Side-chain changes in a minibinder against an Acinetobacter protein

The target is a signal peptide-containing protein from Acinetobacter.

Target sequence: MKSFLISGAFALSLFSTLANAEYYKVYIKRDDSNIYMDTQAKLIIKTKYCYEYIYGEEAILIYDKYSYSNQLIFKNGEKCDVDWIAVIQ

Starting binder sequence: GERRRMEERMRRMREQMKKQKQMEKWLRKLKKLRKRRKKLKKGSKDSKKVSRQIEELQKIIYGALPEPPPSPDPDEPPPKPVFYFDKNGQQQ

In silico complex, binder last:
């Protein structure tokens, strides 16, 4: 029996822009206004209008190098838009 | 050559889409659990049960996520570019 269950829900083809999005685990602390740092991964994550105070916790970084909609999702479920990401040397 | 590169790109794309769909499914479930917890009395037996489900799902989510690629060193090409995007889309 052919499975039409190819999850016909895939008819939500409007997710096409998500093909390049990658989800990463980061361990971040707030270093300054809109600056979150992951010293293990050596990343600086600059956010926009982000007021989440965290003191070293896991978070989810949604990254798509072709998108302005990168996001940082905190453990409590709050999200902040990402302005840019830089590598710490 | 060319065919092999195209097949590899298609394989990577399918794999990435599969991982993305799984993550979206888990995040949707997490959102639903948080909504359900909001409707329950704080400290109730059901609220505590939902809190445990949230914690277990978070373990699954964070355990399945890759860490970002390591910082490039001079001898390795960067695994994936880390782009600077300003508010106007200008490259740095």
């Amino acid at each position: 029996m052919k499975s039409f269950l190819i999850s016909g829900a895939f008819a939500l083809s409007l997710f096409s822009t998500l093909a390049n999005a990658e989800y990463y685990k980061v361990y971040i602390k707030r270093d300054d206004s809109n600056i979150y740092m992951d010293t293990q991964a050596k990343l600086i994550i600059k956010t926009k209008y982000c007021y989440e105070y965290i003191y070293g916790e896991e978070a989810i970084l949604i990254y798509d190098k072709y998108s302005y909609s990168n996001q940082l999702i905190f453990k409590n479920g709050e999200k902040c838009d990402v302005d840019w990401i830089a590598v710490i040397q | 050559g060319e065919r092999r590169r195209m097949e590899e790109r298609m394989r990577r794309m399918r794999e990435q889409m599969k991982k993305q769909k799984q993550m979206e499914k888990w995040l949707r479930k997490l959102k639903k659990l948080r909504k359900r917890r909001k409707k329950l009395k704080k400290g109730s037996k059901d609220s505590k049960k939902v809190s445990r489900q949230i914690e277990e799902l978070q373990k699954i989510i964070y355990g399945a996520l890759p860490e970002p690629p390591p910082s490039p060193d001079p001898d390795e090409p960067p695994p994936k570019p880390v782009f600077y995007f300003d508010k106007n889309g200008q490259q740095q």

All structures and effects on binding are computed predictions, not measurements.

1. The starting binder is the first template. L27S changes a leucine in its first helix that rests against target Tyr23. Introducing the serine decreases predicted affinity. The variant cannot be placed reliably on the target, possibly because a small, polar side chain covers the aromatic ring poorly.

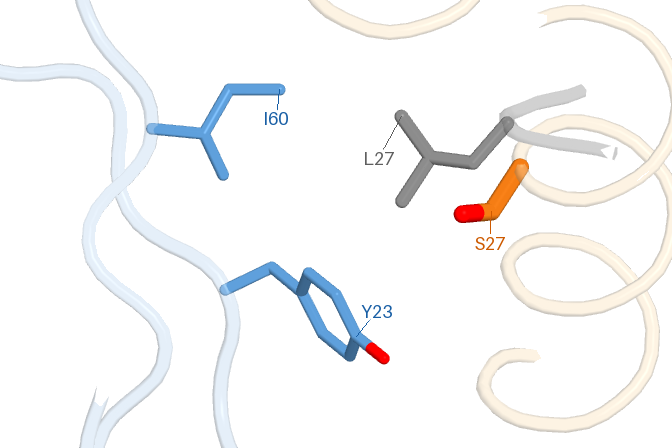
L27S beside target Tyr23 and Ile60, with the old side chain in gray, the new one in orange and target residues in blue. Dashes in these pictures mark polar contacts in a single prediction; the text counts only contacts that most of the models share.

2. L27I replaces the same leucine, next to target Tyr23, with its isomer. This variant is predicted to bind worse than the template. Its placement is also uncertain, which suggests that hydrophobicity alone is insufficient and that the shape of leucine, or its preference for helices, matters.

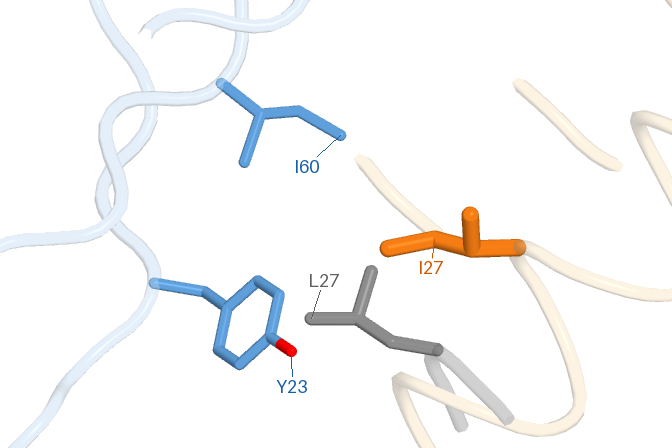
L27I with target Tyr23 and Ile60.

3. Q20F puts an aromatic ring in the first helix, where binder Gln20 only grazes target Ala19, Ala21 and Tyr23. The change weakens modelled binding. No dependable bound arrangement emerges, though a plausible cause is that phenylalanine cannot hydrogen-bond to the nearby target backbone.

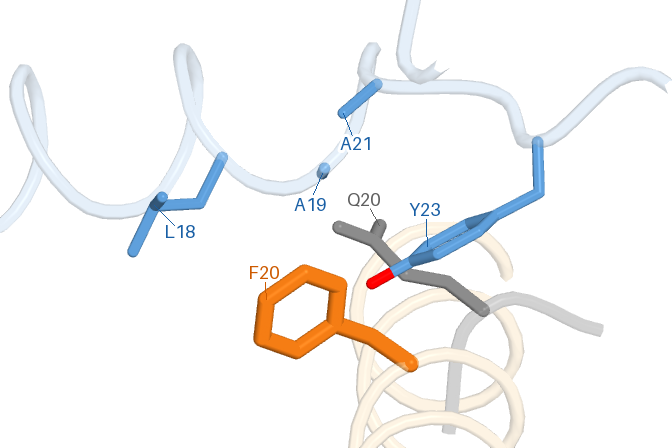
Q20F with target Leu18, Ala19, Ala21 and Tyr23.

4. P66I alters a binder loop proline that lies against target Tyr24 and shares a backbone hydrogen bond with target Lys25. The prediction counts this change as a loss for binding. The new contacts are unresolved. The proline ring may hold the loop in the shape that both interactions require.

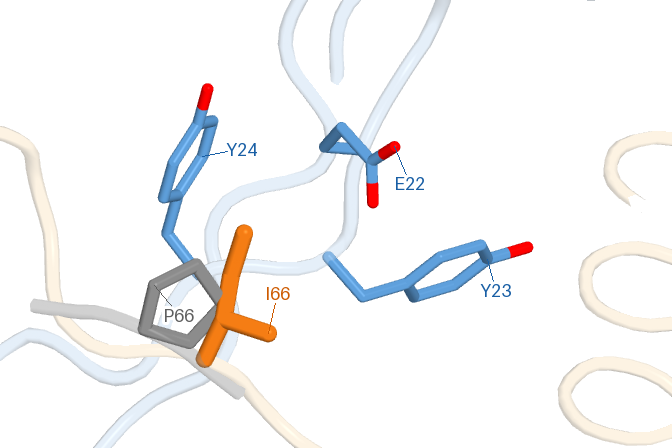
P66I with target Glu22, Tyr23 and Tyr24.

5. Q20W exchanges binder Gln20, in marginal contact with target Ala19, Ala21 and Tyr23, for tryptophan. The substitution reduces predicted affinity. As with phenylalanine, the binder finds no convincing position, so bulky rings seem poorly suited to this site.

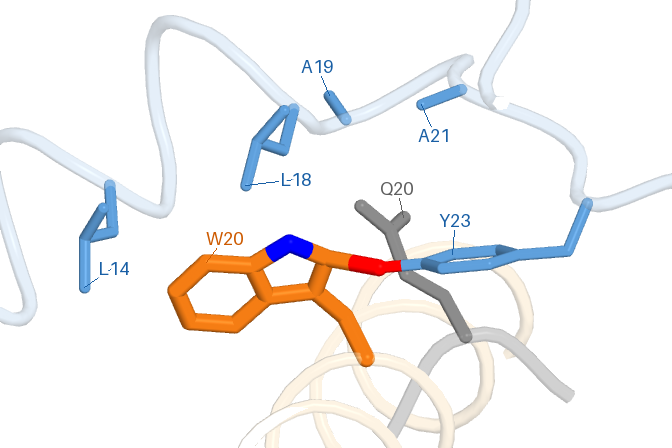
Q20W with target Leu14, Leu18, Ala19, Ala21 and Tyr23.

6. F85Y adds a hydroxyl to Phe85, a residue of the binder's strand that just brushes target Trp84. Carrying this change, the modelled complex appears about as stable as the template, which is kept. Tyr85 rests more fully on Trp84, but the closer contact brings no clear benefit.

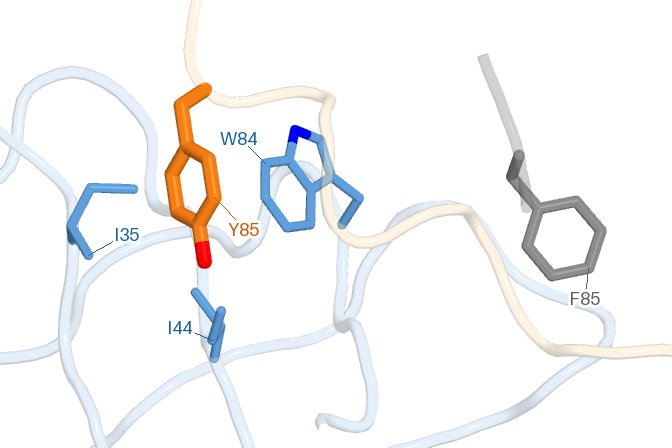
F85Y with target Ile35, Ile44 and Trp84.

7. L65I changes a binder loop leucine nestled among target Tyr23, Tyr24, Lys25 and Ile60. Introducing isoleucine lowers the computed affinity. The resulting complex is too uncertain to interpret in detail, but branching next to the backbone may spoil a close fit to this patch.

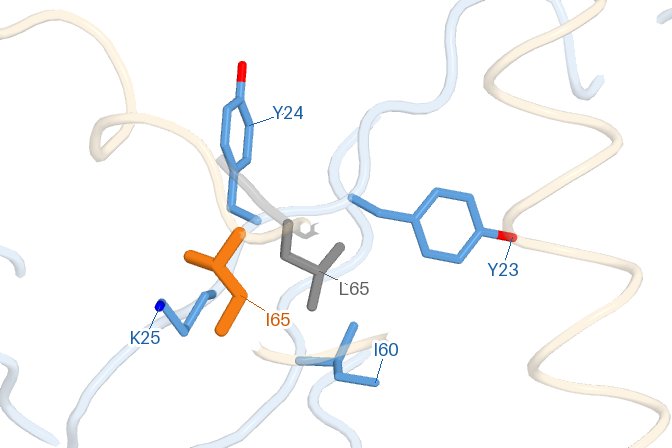
L65I with target Tyr23, Tyr24, Lys25 and Ile60.

8. P81N replaces the loop proline just before the binder's strand, which has only glancing contact with target Tyr63 and Lys65. The variant is predicted to bind far better and becomes the template. Asn81 lies against target Tyr68 and Trp84 and forms a backbone hydrogen bond with Ile85. Binder Lys80 gains contact with target Ser67, while binder Pro68 leaves target Ala41. Proline lacks a backbone NH and restricts the chain, so its removal probably lets this segment pair with the target's strand.

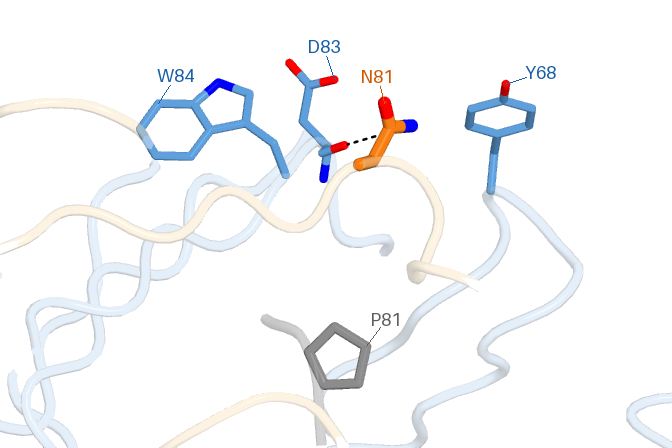
P81N with target Tyr68, Asp83 and Trp84.

9. F83L changes a binder strand residue that, in the new template, leans on target Trp84 and makes backbone hydrogen bonds with Ile85 and Val87. The change weakens predicted binding. Leu83 keeps the bonds but loses Trp84, and binder Tyr62, Asn81 and Val82 lose their packing against target Lys75, Trp84 and Ile85, respectively. An aromatic ring here seems to help seat the strand.

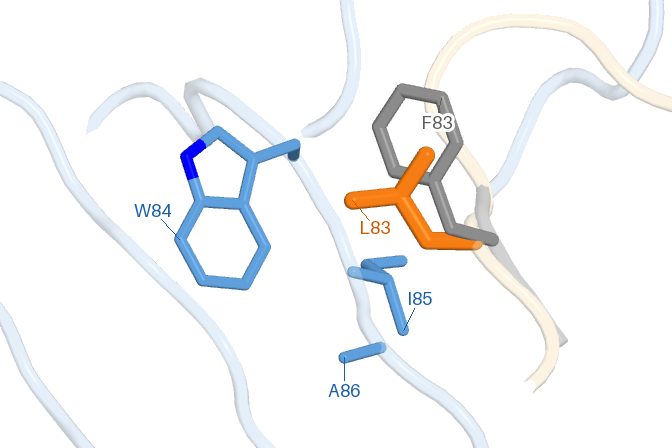
F83L with target Trp84, Ile85 and Ala86.

10. F83Y adds a hydroxyl to the same binder ring beside target Trp84. The prediction rates it neutral for binding, and the template stands. Tyr83 preserves the ring contact and the backbone pairing, and the backbone of binder Pro70 gains a hydrogen bond to target Gln89. Set beside the leucine result, this points to the ring as the useful feature.

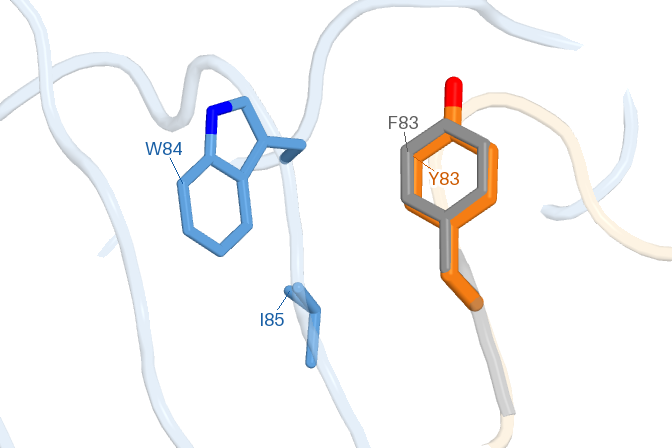
F83Y with target Trp84 and Ile85.

11. F85Y is now made in the Asn81 template, where binder Phe85 covers target Ala86 and Ile88 and pairs through its backbone with Val87 and Gln89. The substitution is about neutral for predicted affinity and is not retained. Tyr85 makes the same contacts, so its hydroxyl appears to add little.

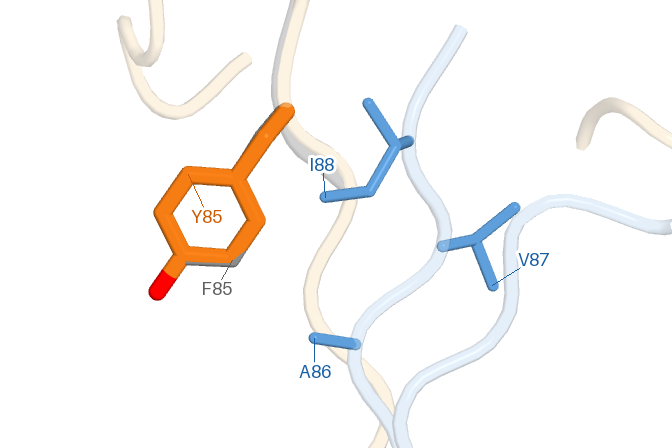
F85Y with target Ala86, Val87 and Ile88.

12. R34K changes an arginine in the binder's first helix that hydrogen-bonds to the backbone of target Lys75. With lysine, the modelled complex appears less stable than the template. Lys34 keeps that bond, so the contacts do not explain the result. Arginine's broader group of hydrogen-bond donors may offer better geometry.

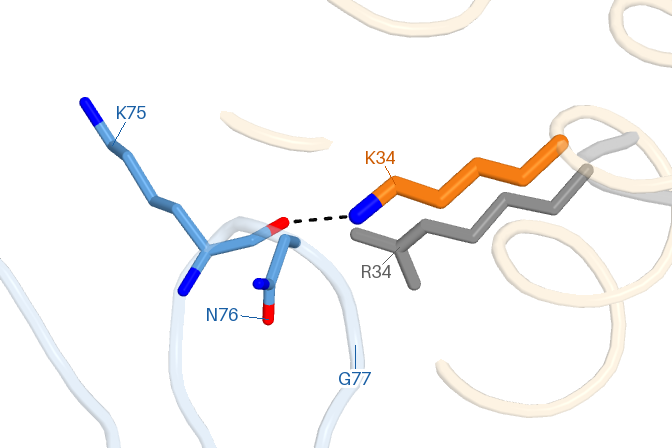
R34K with target Lys75, Asn76 and Gly77.

13. R34T puts a short, uncharged residue in place of the same arginine, which reaches the backbone of target Lys75. Introducing threonine decreases expected affinity. Thr34 instead touches target Asn76 and bonds to its backbone. Since lysine also falls short, arginine's reach and shape probably matter beyond its charge.

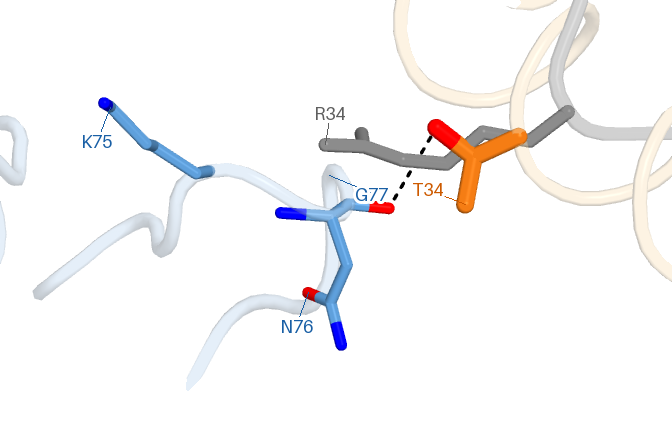
R34T with target Lys75, Asn76 and Gly77.

14. L27I is repeated in the Asn81 template, where binder Leu27 still meets target Tyr23. The variant is predicted to bind less well. Ile27 contacts both Tyr23 and Ile60 of the target, and binder Arg34 gains target Gly77. These additions do not account for the decline, which may reflect the cost of a β-branched residue in a helix.

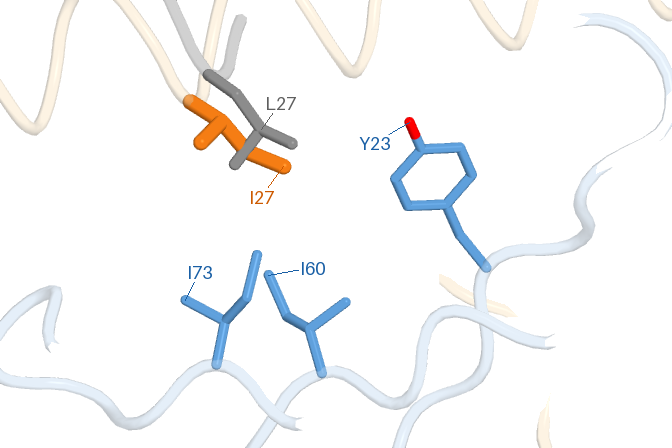
L27I with target Tyr23, Ile60 and Ile73.

15. M17A shortens a methionine in the binder's first helix that has no lasting contact with the target. The change strengthens predicted binding and is carried forward. Ala17 has no lasting contact either, but binder Arg34 now meets target Gly77, and the backbone of binder Pro70 bonds to target Gln89. The effect is presumably indirect, perhaps through alanine's strong preference for helices.

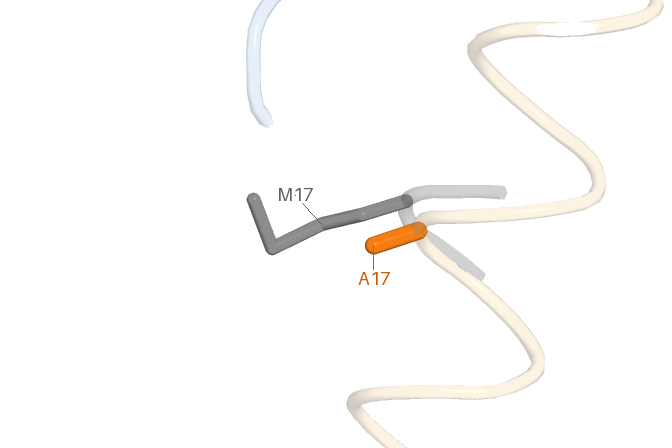
M17A, with no target residue near enough to be drawn.

16. Q20N shortens binder Gln20, which in this template touches target Ala21 and hydrogen-bonds to the backbone of Ala19 and Ala21. The prediction counts it as a gain for binding, and the variant becomes the template. Binder Asn20 bonds to the backbone of target Leu18 and Ala21 and rests on Tyr23. Binder Gln16 meets target Glu22, binder Glu24 bonds to target Tyr23, and binder Arg34 bonds to the backbone of target Asn76. Binder Leu27 and Arg34 lose their packing against target Tyr23 and Gly77, respectively. The shorter amide may let the helix settle where more polar contacts can form.

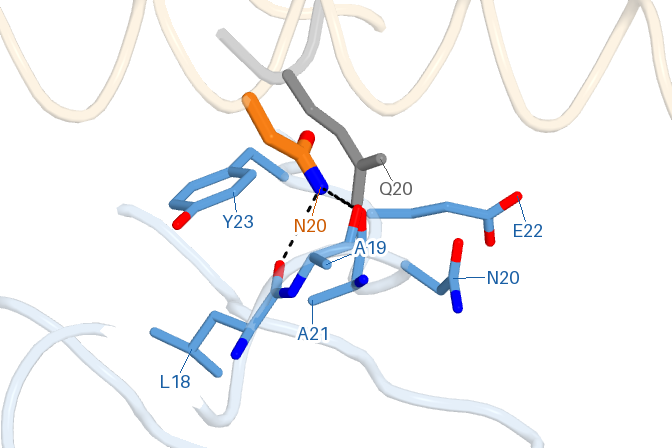
Q20N with target Leu18, Ala19, Asn20, Ala21, Glu22 and Tyr23.

17. P69N replaces a binder loop proline that sits against target Tyr24. The substitution leaves computed affinity about the same and is not kept. Asn69 only skims Tyr24, and binder Glu76, Pro77 and Val82 lose packing against target Lys65, Tyr66 and Ile85, respectively. These contacts may contribute little, or their loss may be offset.

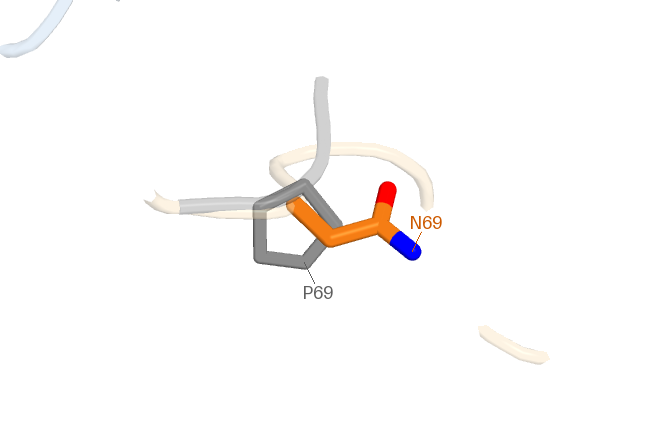
P69N, with no target residue near enough to be drawn.

18. R9H changes an arginine early in the binder's first helix that scarcely reaches target Tyr66. Carrying histidine, the modelled complex appears about as stable as the template, which is unchanged. His9 makes equally faint contact, consistent with a peripheral position.

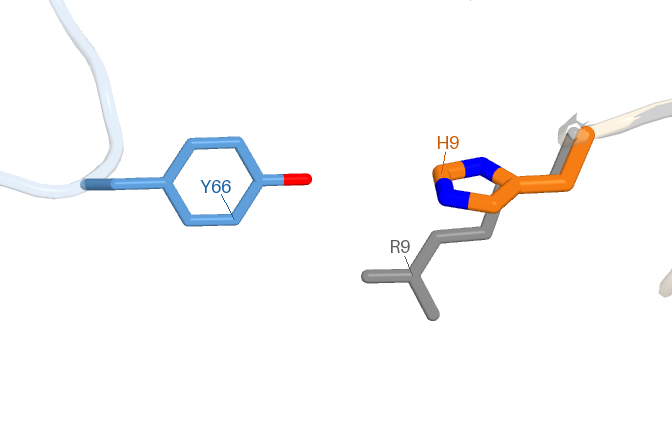
R9H with target Tyr66.

19. F85D places an acidic side chain where binder Phe85 covers target Ala86 and Ile88 and pairs with the backbone of Val87 and Gln89. Introducing aspartate decreases predicted affinity. The backbone bonds survive, but the side-chain packing disappears. Binder Glu24 loses its bond to target Tyr23 and binder Lys80 leaves target Ser67, although binder Pro68 regains target Ala41. A small, charged group probably suits this nonpolar patch less well than either aromatic ring.

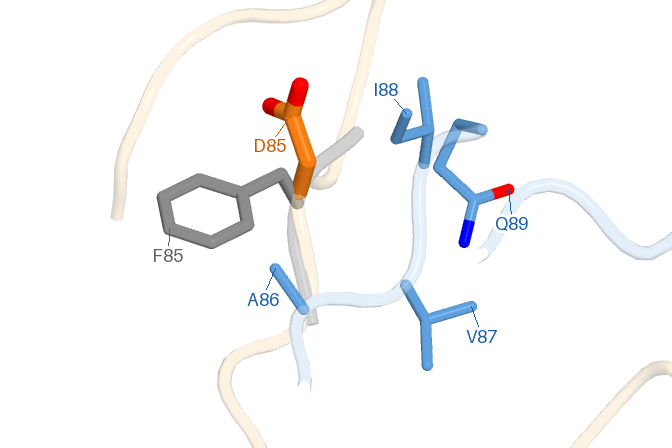
F85D with target Ala86, Val87, Ile88 and Gln89.

The best design combines M17A, Q20N and P81N. It is predicted to bind far better than the starting binder, and its interface is modelled with confidence.

Final binder sequence: GERRRMEERMRRMREQAKKNKQMEKWLRKLKKLRKRRKKLKKGSKDSKKVSRQIEELQKIIYGALPEPPPSPDPDEPPPKNVFYFDKNGQQQ

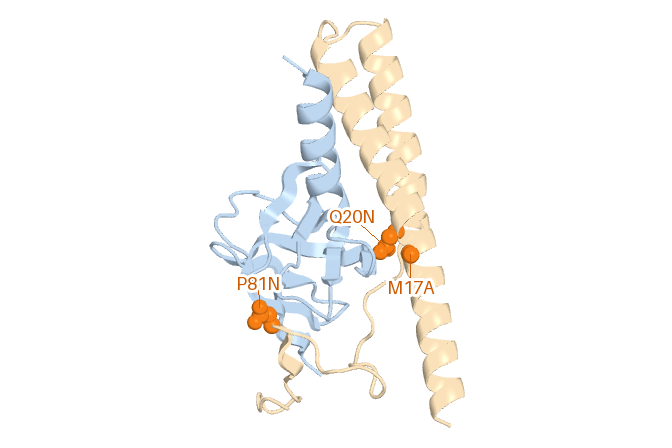
The final complex, with the target in pale blue, the binder in pale orange and side chains that differ from the start as orange spheres.

The predictions favor a binder whose positions 81, 83 and 85 pair through the backbone with target Ile85, Val87 and Gln89. Asparagine is much preferred to proline at 81. Phenylalanine or tyrosine suits both 83, against target Trp84, and 85, over target Ala86 and Ile88, whereas leucine at 83 and aspartate at 85 are disfavored. Around target Tyr23, Tyr24, Lys25 and Ile60, the modelled interface rests on binder Tyr62, Leu65 and Pro66. Tyr62 is untested, and isoleucine is a poor substitute for either of the others.

In the binder's first helix, the predictions favor alanine at 17, a short amide at 20 and arginine at 34, the last two bonding to the target backbone. They also prefer leucine to serine or isoleucine at 27, although its packing against target Tyr23 is absent from the final model. They argue against bulky rings at 20 and against lysine or threonine at 34.